The target was the bacterial large ribosomal subunit protein bL17, and the binder was a nanobody; residues are numbered sequentially along each chain.

Target sequence: MEHHKKFRKFGRTADYRKAFVWNLTRSLLLHGRIKTTATRAKEIRSFAEKMITRAKRDTLANRRLMLEKFDAKTVKKLFSEIAPLYKERPGGYTRILKWGNRKNDAAAVSIIELVK
Starting nanobody sequence: QVQLVESGGGSVQAGGSLRLSCAASGKTFSILAMGWFRQAPGKEREGVAALSLDIEETYYADSVKGRFTVSLDNAKNTVYLQMNSLKPEDTALYYCAAASSYIDDYFRPKKYDYWGQGTQVTVSA

Predicted complex (target, then binder):
Amino acid sequence: MEHHKKFRKFGRTADYRKAFVWNLTRSLLLHGRIKTTATRAKEIRSFAEKMITRAKRDTLANRRLMLEKFDAKTVKKLFSEIAPLYKERPGGYTRILKWGNRKNDAAAVSIIELVK
Amino acid sequence: QVQLVESGGGSVQAGGSLRLSCAASGKTFSILAMGWFRQAPGKEREGVAALSLDIEETYYADSVKGRFTVSLDNAKNTVYLQMNSLKPEDTALYYCAAASSYIDDYFRPKKYDYWGQGTQVTVSA
């Protein structure tokens, strides 16, 4: 939950935020780009880049670790398609682009995408 | 692991109003989007209104813009569809839907993981 918004999303705030981070990270890996708030894009970037770095070592242990967090389809894409694209790159696998503000208030919206 | 229950349907004269409710229970903390769909006899299910819980944006089909409003009550885990200026063409079975995955097209039924049973809205001339 964004702190000063003064309402909670469905369920407990900590559980909700964890589910958002995992769901949005999974979506970034599957779709290559997503639209979200600027704050969440930064959180997702850190998480996604750590996952991609680990997946560059395609071992059984690393696949099992990722299966604890993601479904089999996502893990297969991560190891077989995404991580190989960045084999020669030490980091910086994503970029965040400004999209604009939400229609109903001034909160910033961004696109986060995997760098080609 | 999410259950959705719609209520608030009924019969109303053209020009009238109804408010539909969709109560969510279960693992609701994983929901990223909620949508309202409707299906009239002999027609395909169509999207009516939707809400992104991530970026807090609302979306409306052109046929209902200005007449319908979707809103959220976090304390009750309930999404509402306020339907004003109802027309006979709005007669349909209305469904609530929820997605636990990211959606970039809020009116595609296949993007939603959970569905309610539907509540009937009938608008007489």
């Amino acid at each position: 939950m964004e702190h000063h918004k003064k309402f909670r999303k469905f369920g407990r705030t900590a559980d909700y935020r964890k589910a958002f981070v995992w769901n949005l990270t999974r979506s970034l890996l599957l779709h290559g780009r997503i639209k979200t708030t600027a704050t969440r894009a930064k959180e997702i970037r850190s998480f996604a880049e750590k996952m991609i770095t680990r997946a560059k070592r395609d071992t059984l242990a690393n696949r099992r670790l990722m299966l604890e967090k993601f479904d089999a389809k996502t893990v297969k894409k991560l190891f077989s398609e995404i991580a190989p694209l960045y084999k020669e790159r030490p980091g910086g696998y994503t970029r965040i682009l400004k999209w604009g503000n939400r229609k109903n208030d001034a909160a910033a919206v961004s696109i986060i995408e995997l760098v080609k | 692991q999410v259950q959705l229950v719609e209520s608030g349907g009924g019969s109303v004269q053209a020009g009238g109003s109804l408010r539909l409710s969709c109560a969510a229970s279960g693992k609701t903390f994983s929901i990223l989007a909620m949508g309202w769909f409707r299906q009239a006899p002999g027609k395909e299910r169509e999207g009516v209104a939707a809400l992104s819980l991530d970026i807090e944006e609302t979306y409306y089909a052109d046929s209902v813009k200005g007449r319908f409003t979707v809103s959220l009550d976090n304390a009750k885990n309930t999404v509402y569809l306020q339907m004003n200026s109802l027309k006979p063409e709005d007669t349909a079975l209305y469904y609530c839907a929820a997605a636990s995955s990211y959606i970039d097209d809020y009116f595609r039924p296949k993007k939603y993981d959970y569905w309610g049973q539907g509540t009937q809205v009938t608008v007489s001339a």

Every structure and every binding outcome reported here was computed, and nothing was measured in the laboratory.

The first variant carried two swaps, L to T at position 32 in CDR1 and Y to V at position 102 in CDR3. It came out behind the starting design in the prediction, so the starting design remained the baseline. There, L32 had packed against F20 and N23 on a target helix. Y102 had packed on S27 and I34, its side chain hydrogen-bonded to the backbone of the target's K35, and its own backbone hydrogen-bonded to S27. The variant gave no trustworthy placement, so its new contacts could not be read. A likely contributor is that valine has neither the ring nor the hydroxyl of tyrosine, though the pairing leaves the blame unassigned.

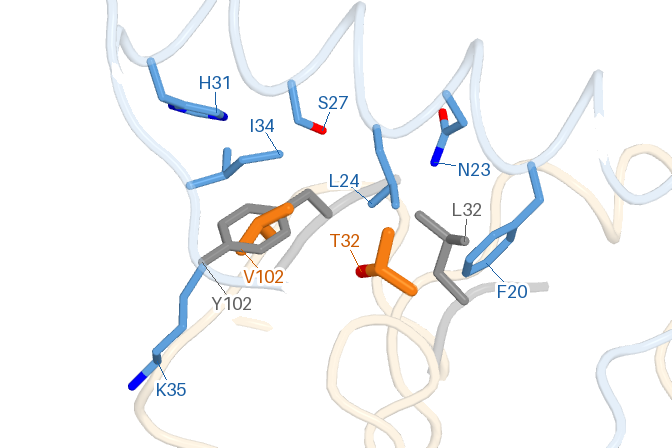
Close-up of L32T and Y102V, with the old side chains in gray, the new ones in orange and target residues including F20, N23, S27, I34 and K35 in blue. Each close-up shows one of several predicted models, with close polar atoms joined by dashes; the text counts only contacts that most of the models share.

The next variant paired I to N at position 31 with L to P at position 32, both in CDR1. It was inferior by the score, and the baseline stood. In the baseline, I31 packed on the target's F10 and L32 on F20 and N23, two greasy side chains resting on the target's helical face. The model did not place the variant with confidence. Asparagine is polar where isoleucine was hydrophobic, and proline restricts the backbone, so either change may have hurt; the two were not separated.

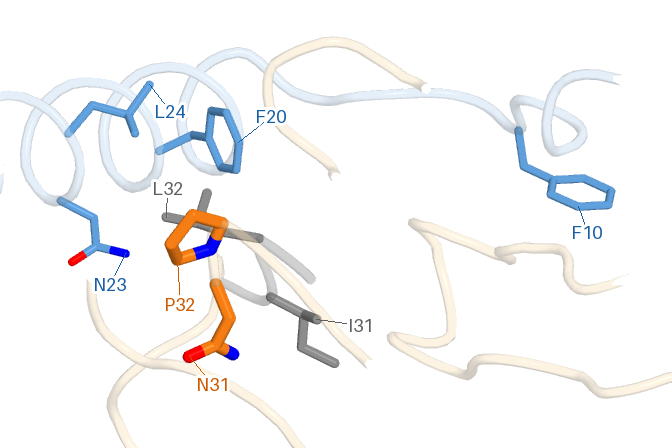
Close-up of I31N and L32P, with the target's F10, F20, N23 and L24.

In the third variant, S was swapped to D at position 101 in CDR3. It was expected to be a stronger binder and became the new baseline. S101 had made a hydrogen bond to the target's R26. D101 formed a salt bridge with R26, hydrogen-bonded to S27 and H31, and packed on H31. Nearby, the binder's Y102 exchanged its packing on S27 for packing on K35, while I55 and E57 in CDR2 picked up contacts with R102. The simplest inference is charge: an acidic side chain suits a basic arginine better than a neutral serine does.

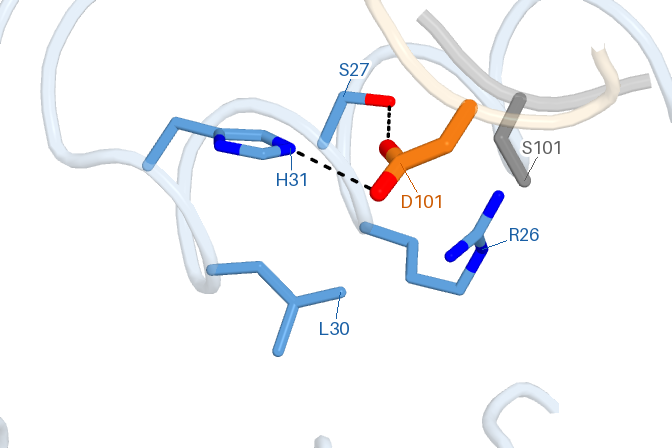
Close-up of S101D, with the target's R26, S27, L30 and H31.

Two swaps followed on that design: D to A at position 54 in CDR2 and S to G at position 100 in CDR3. Predicted affinity was higher, and both were carried forward. The gain came despite a visible loss, because D54 had held a salt bridge with R40, a hydrogen bond to T36, and packing on F20, L24 and T36. A54 kept only backbone hydrogen bonds to T36 and R40. The binder's neighboring E56, however, took up a salt bridge with R40, which may have compensated for the missing aspartate. At position 100 the backbone hydrogen bond moved from N23 to R26. The improvement belongs to the pair, since neither swap was tried alone.

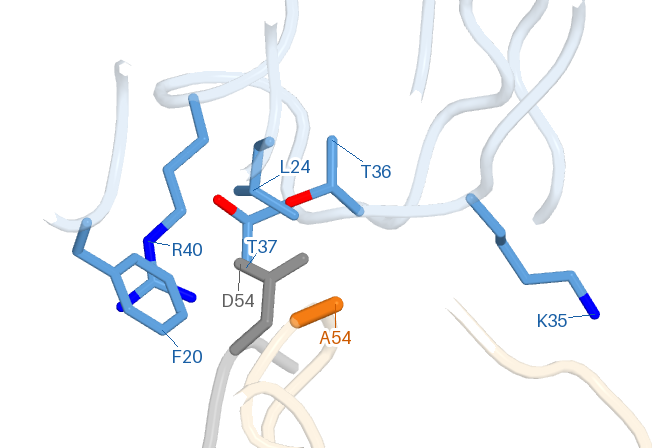
Close-up of D54A, with the target's F20, L24, K35, T36, T37 and R40.

The following variant changed D to E at position 104 in CDR3. It outperformed the baseline in silico and replaced it. D104 had no lasting contact with the target, whereas E104 came just within reach of K35. Glutamate keeps the negative charge on a longer side chain, which plausibly favors an approach to a lysine. The contact was slight, so the explanation is tentative.

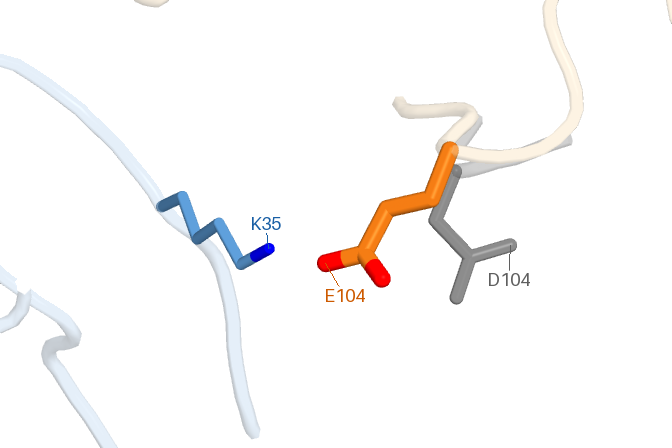
Close-up of D104E, with the target's K35.

Position 104 was then changed from E to H. This variant was expected to be a weaker binder, and E104 was retained. The light contact with K35 disappeared and nothing steady took its place. Histidine lacks glutamate's negative charge, a reasonable explanation next to a lysine.

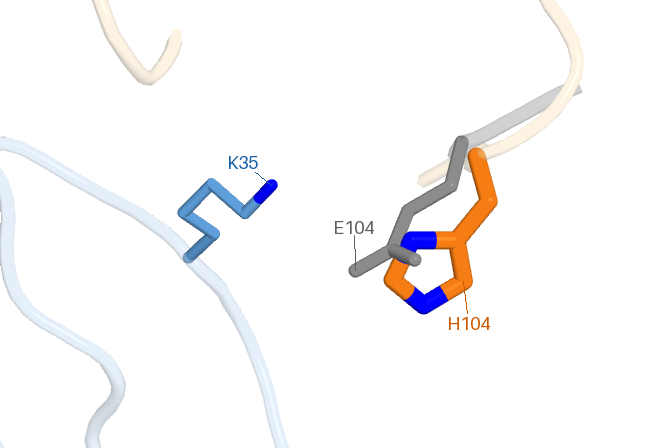
Close-up of E104H, with the target's K35.

The next variant combined S to F at position 30 in CDR1 with D to S at position 101 in CDR3. It underperformed in silico, leaving the baseline unchanged. F30 kept the backbone hydrogen bond to the target's N23 and added packing on that residue, and G100 also gained a backbone hydrogen bond to N23. S101, by contrast, retained only a marginal contact with R26, losing the salt bridge along with the hydrogen bond and packing on H31. The lost charge pairing is the likelier cause, in line with the earlier gain from S to D, but the effect of F30 was not isolated.

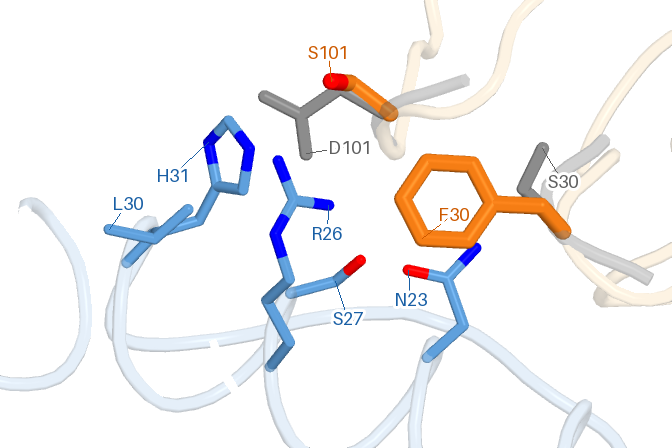
Close-up of S30F and D101S, with the target's N23, R26, S27, L30 and H31.

F was swapped to Y at position 29 in CDR1, and the score was essentially level with the baseline, which was kept. Both side chains packed on the target's Y16 and A19. Tyrosine preserves the aromatic ring, and its added hydroxyl found no new partner, which fits the flat result.

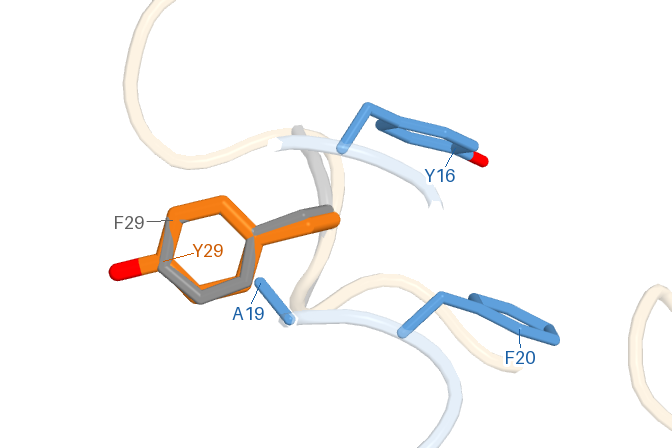
Close-up of F29Y, with the target's Y16, A19 and F20.

A single swap of L to V at position 32 likewise left predicted affinity about where it was, and it was not carried forward. L32 packed on the target's F20, N23 and L24; the smaller V32 only grazed the same three residues. A54 also gained a backbone-to-backbone hydrogen bond with T37, which may have offset the thinner packing.

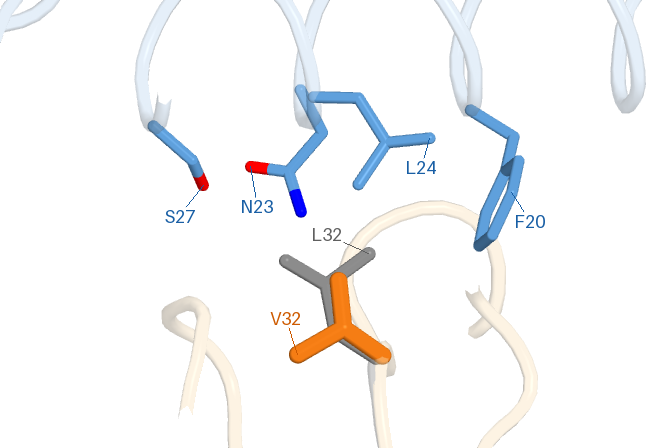
Close-up of L32V, with the target's F20, N23, L24 and S27.

Another variant joined L to N at position 32 with E to D at position 57 in CDR2. It ran even with the baseline in the prediction, and the baseline stayed. N32 made only light contact with N23, L24 and S27. D57 still packed on the target's R102 but gave up the hydrogen bond that E57 had made to the backbone of K103. Elsewhere, S30 lost its backbone hydrogen bond to N23, while E56 gained contacts with R40 and R102 and E104 packed on K35. These gains and losses may have balanced, and the pairing could hide opposing effects.

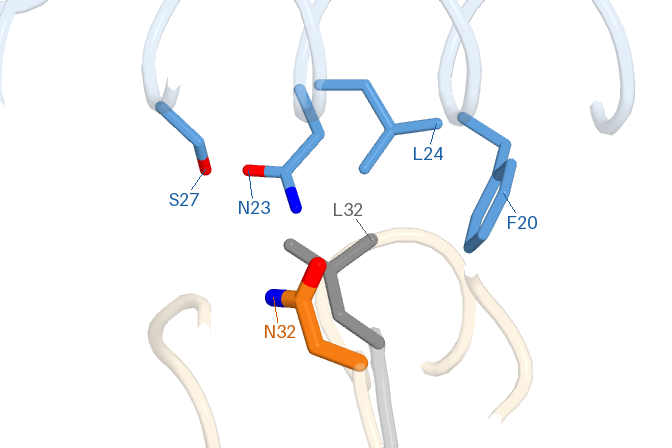
Close-up of L32N, with the target's F20, N23, L24 and S27.

Y was then swapped to I at position 102, alone. The variant was far inferior by the score and was dropped. Y102 had packed on S27, I34 and K35 of the target, with its side chain hydrogen-bonded to the backbone of K35. With isoleucine, the complex had no reliable modelled placement. Isoleucine is hydrophobic but has no aromatic ring or hydroxyl, so grease alone probably cannot replace tyrosine here.

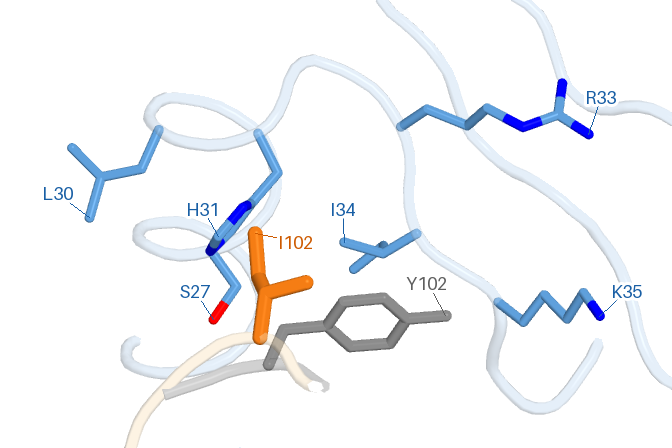
Close-up of Y102I, with the variant laid onto the baseline's pose and the target's S27, L30, H31, R33, I34 and K35 drawn.

Two CDR2 swaps came next, L to I at position 51 and L to R at position 53. Together they neither raised nor lowered predicted affinity appreciably, and the baseline was unchanged. Position 51 had no steady target contact before or after. R53 preserved L53's packing on F20 and its backbone hydrogen bond to R40, and added a side-chain hydrogen bond to Y16. Arginine's long side chain can both pack and hydrogen-bond, which may be why it was tolerated.

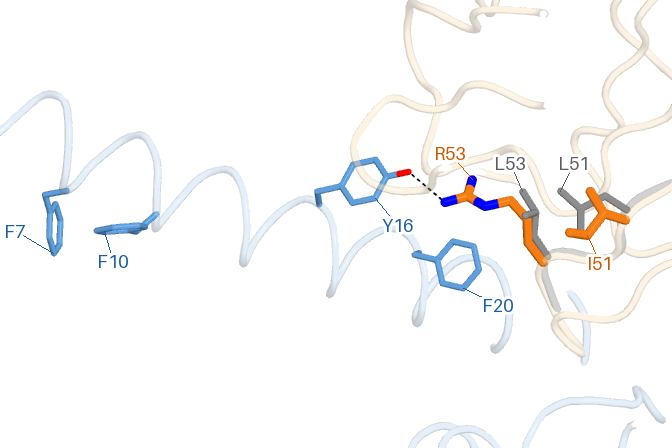
Close-up of L51I and L53R, with the target's F7, F10, Y16 and F20.

The next variant held E to L at position 57 and Y to A at position 102. It was expected to be a much weaker binder, and neither swap was kept. E57 had packed on R102 and hydrogen-bonded to the backbone of K103, while the binder's Y102 had its usual contacts with S27, I34 and K35. No dependable placement emerged for the variant. Alanine removes nearly all of tyrosine's side chain, a probable part of the loss, but leucine also discards the charge at 57, and the two effects cannot be divided.

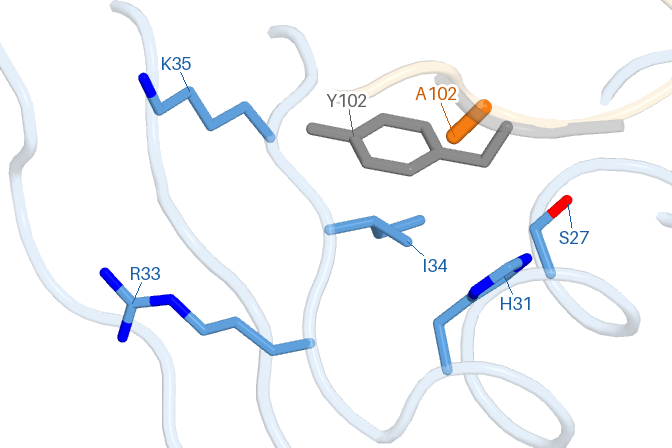
Close-up of Y102A, with the variant laid onto the baseline's pose and the target's S27, H31, R33, I34 and K35 drawn.

A to Y at position 54 was paired with Y to L at position 102. The variant fell far behind the baseline in the prediction and was not adopted. A54 had contributed backbone hydrogen bonds to the target's T36 and R40, and the model gave no confident view of what replaced them or the contacts of Y102. Leucine, like the other replacements at 102, lacks the ring and hydroxyl. The bulky tyrosine at 54 may have added to the damage, but it was never tested by itself.

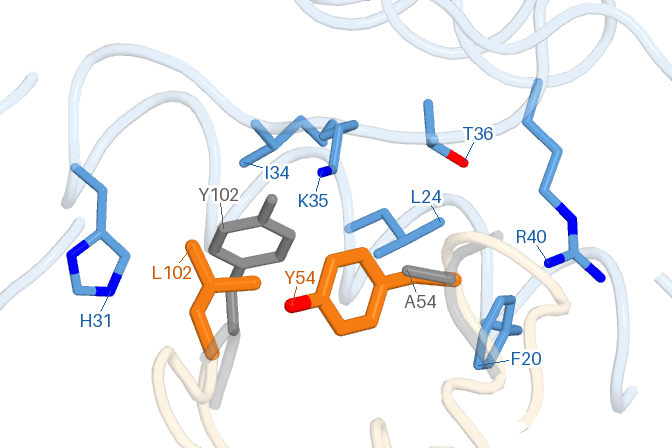
Close-up of A54Y and Y102L, with the target's F20, L24, H31, I34, K35, T36 and R40.

L was swapped to I at position 53. Predicted affinity was far lower, and L53 was retained. The contacts do not account for so large a drop: I53 still packed on the target's F20 and kept the backbone hydrogen bond to R40. The only other recorded change was that Y102 packed on H31 instead of K35.

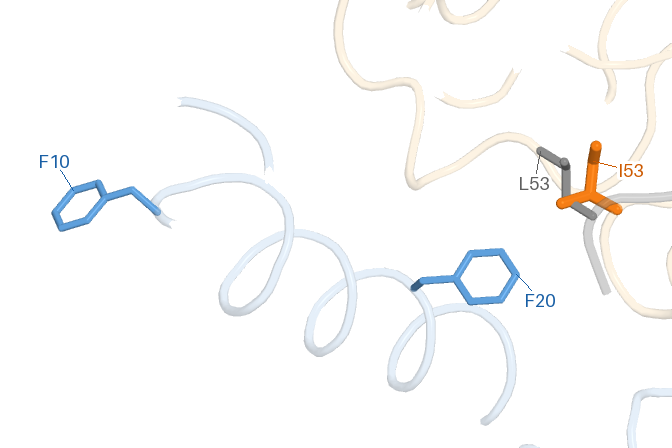
Close-up of L53I, with the target's F10 and F20.

The last variant brought together I to Y at position 31 in CDR1 and I to A at position 55 in CDR2. It was superior by the score and became the baseline. Y31, like I31 before it, made only glancing contact with F20. I55 had packed on K35, T36 and V109 and made a backbone hydrogen bond to R102; A55 kept only the packing on K35. The whole pose shifted, however. E57 gained a salt bridge with K35, A54 a backbone-to-backbone hydrogen bond with T37, and E56 packing on T37, while E56 lost its salt bridge with R102 and F29 its packing on A19. The new pairing of opposite charges may have helped, but the credit cannot be split between the swaps.

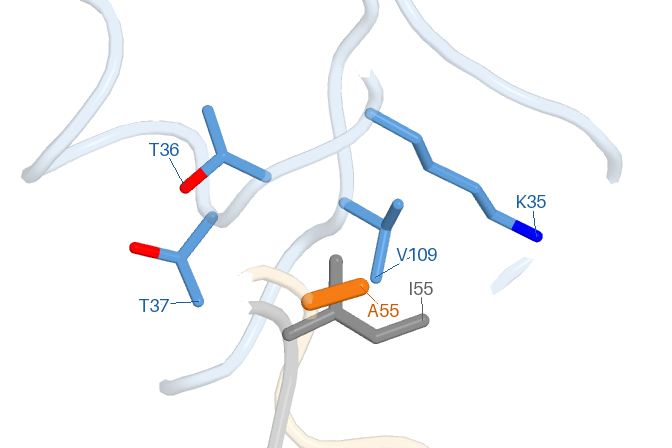
Close-up of I55A, with the target's K35, T36, T37 and V109.

This last variant was the overall best. It carried I31Y, D54A, I55A, S100G, S101D and D104E, and was expected to be a far stronger binder than the starting design.

Final nanobody sequence: QVQLVESGGGSVQAGGSLRLSCAASGKTFSYLAMGWFRQAPGKEREGVAALSLAAEETYYADSVKGRFTVSLDNAKNTVYLQMNSLKPEDTALYYCAAAGDYIEDYFRPKKYDYWGQGTQVTVSA

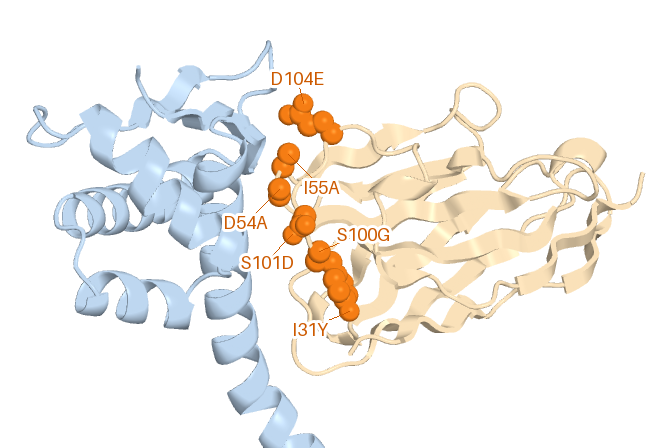
The whole final complex, with the target in pale blue, the binder in pale orange and the side chains that differ from the start shown as orange spheres.

Taken together, the predictions favor a binder that sets acidic and aromatic side chains against this strongly basic target. Y102 was the least replaceable position tested: isoleucine alone was far worse, and valine, alanine and leucine each sat in variants that lost ground. Tyrosine there should be kept for its packing on S27, H31 and I34 and its hydrogen bond to the backbone of K35. Position 101 favors aspartate, facing R26. Position 104 favors glutamate over aspartate or histidine, although its contact with K35 was faint.

In CDR2, E56 and E57 supply modelled salt bridges to R40, and to K35 and R102. E56 was never varied, and leucine at 57 failed only in company with the loss of Y102, so keeping both acids is a sensible inference, not a tested rule. Alanine at 54 and 55 appeared in improved variants, each time beside another swap, which suggests that small residues are acceptable there. Position 53 favors leucine, tolerated arginine alongside a second swap, and should not be isoleucine, for reasons the contacts leave open.

CDR1 was more forgiving. Tyrosine served as well as phenylalanine at 29, and valine as well as leucine at 32, where proline is best avoided as a precaution. The main things to avoid are stripping the aromatic ring from position 102 and giving up negative charge opposite the target's arginines and lysines.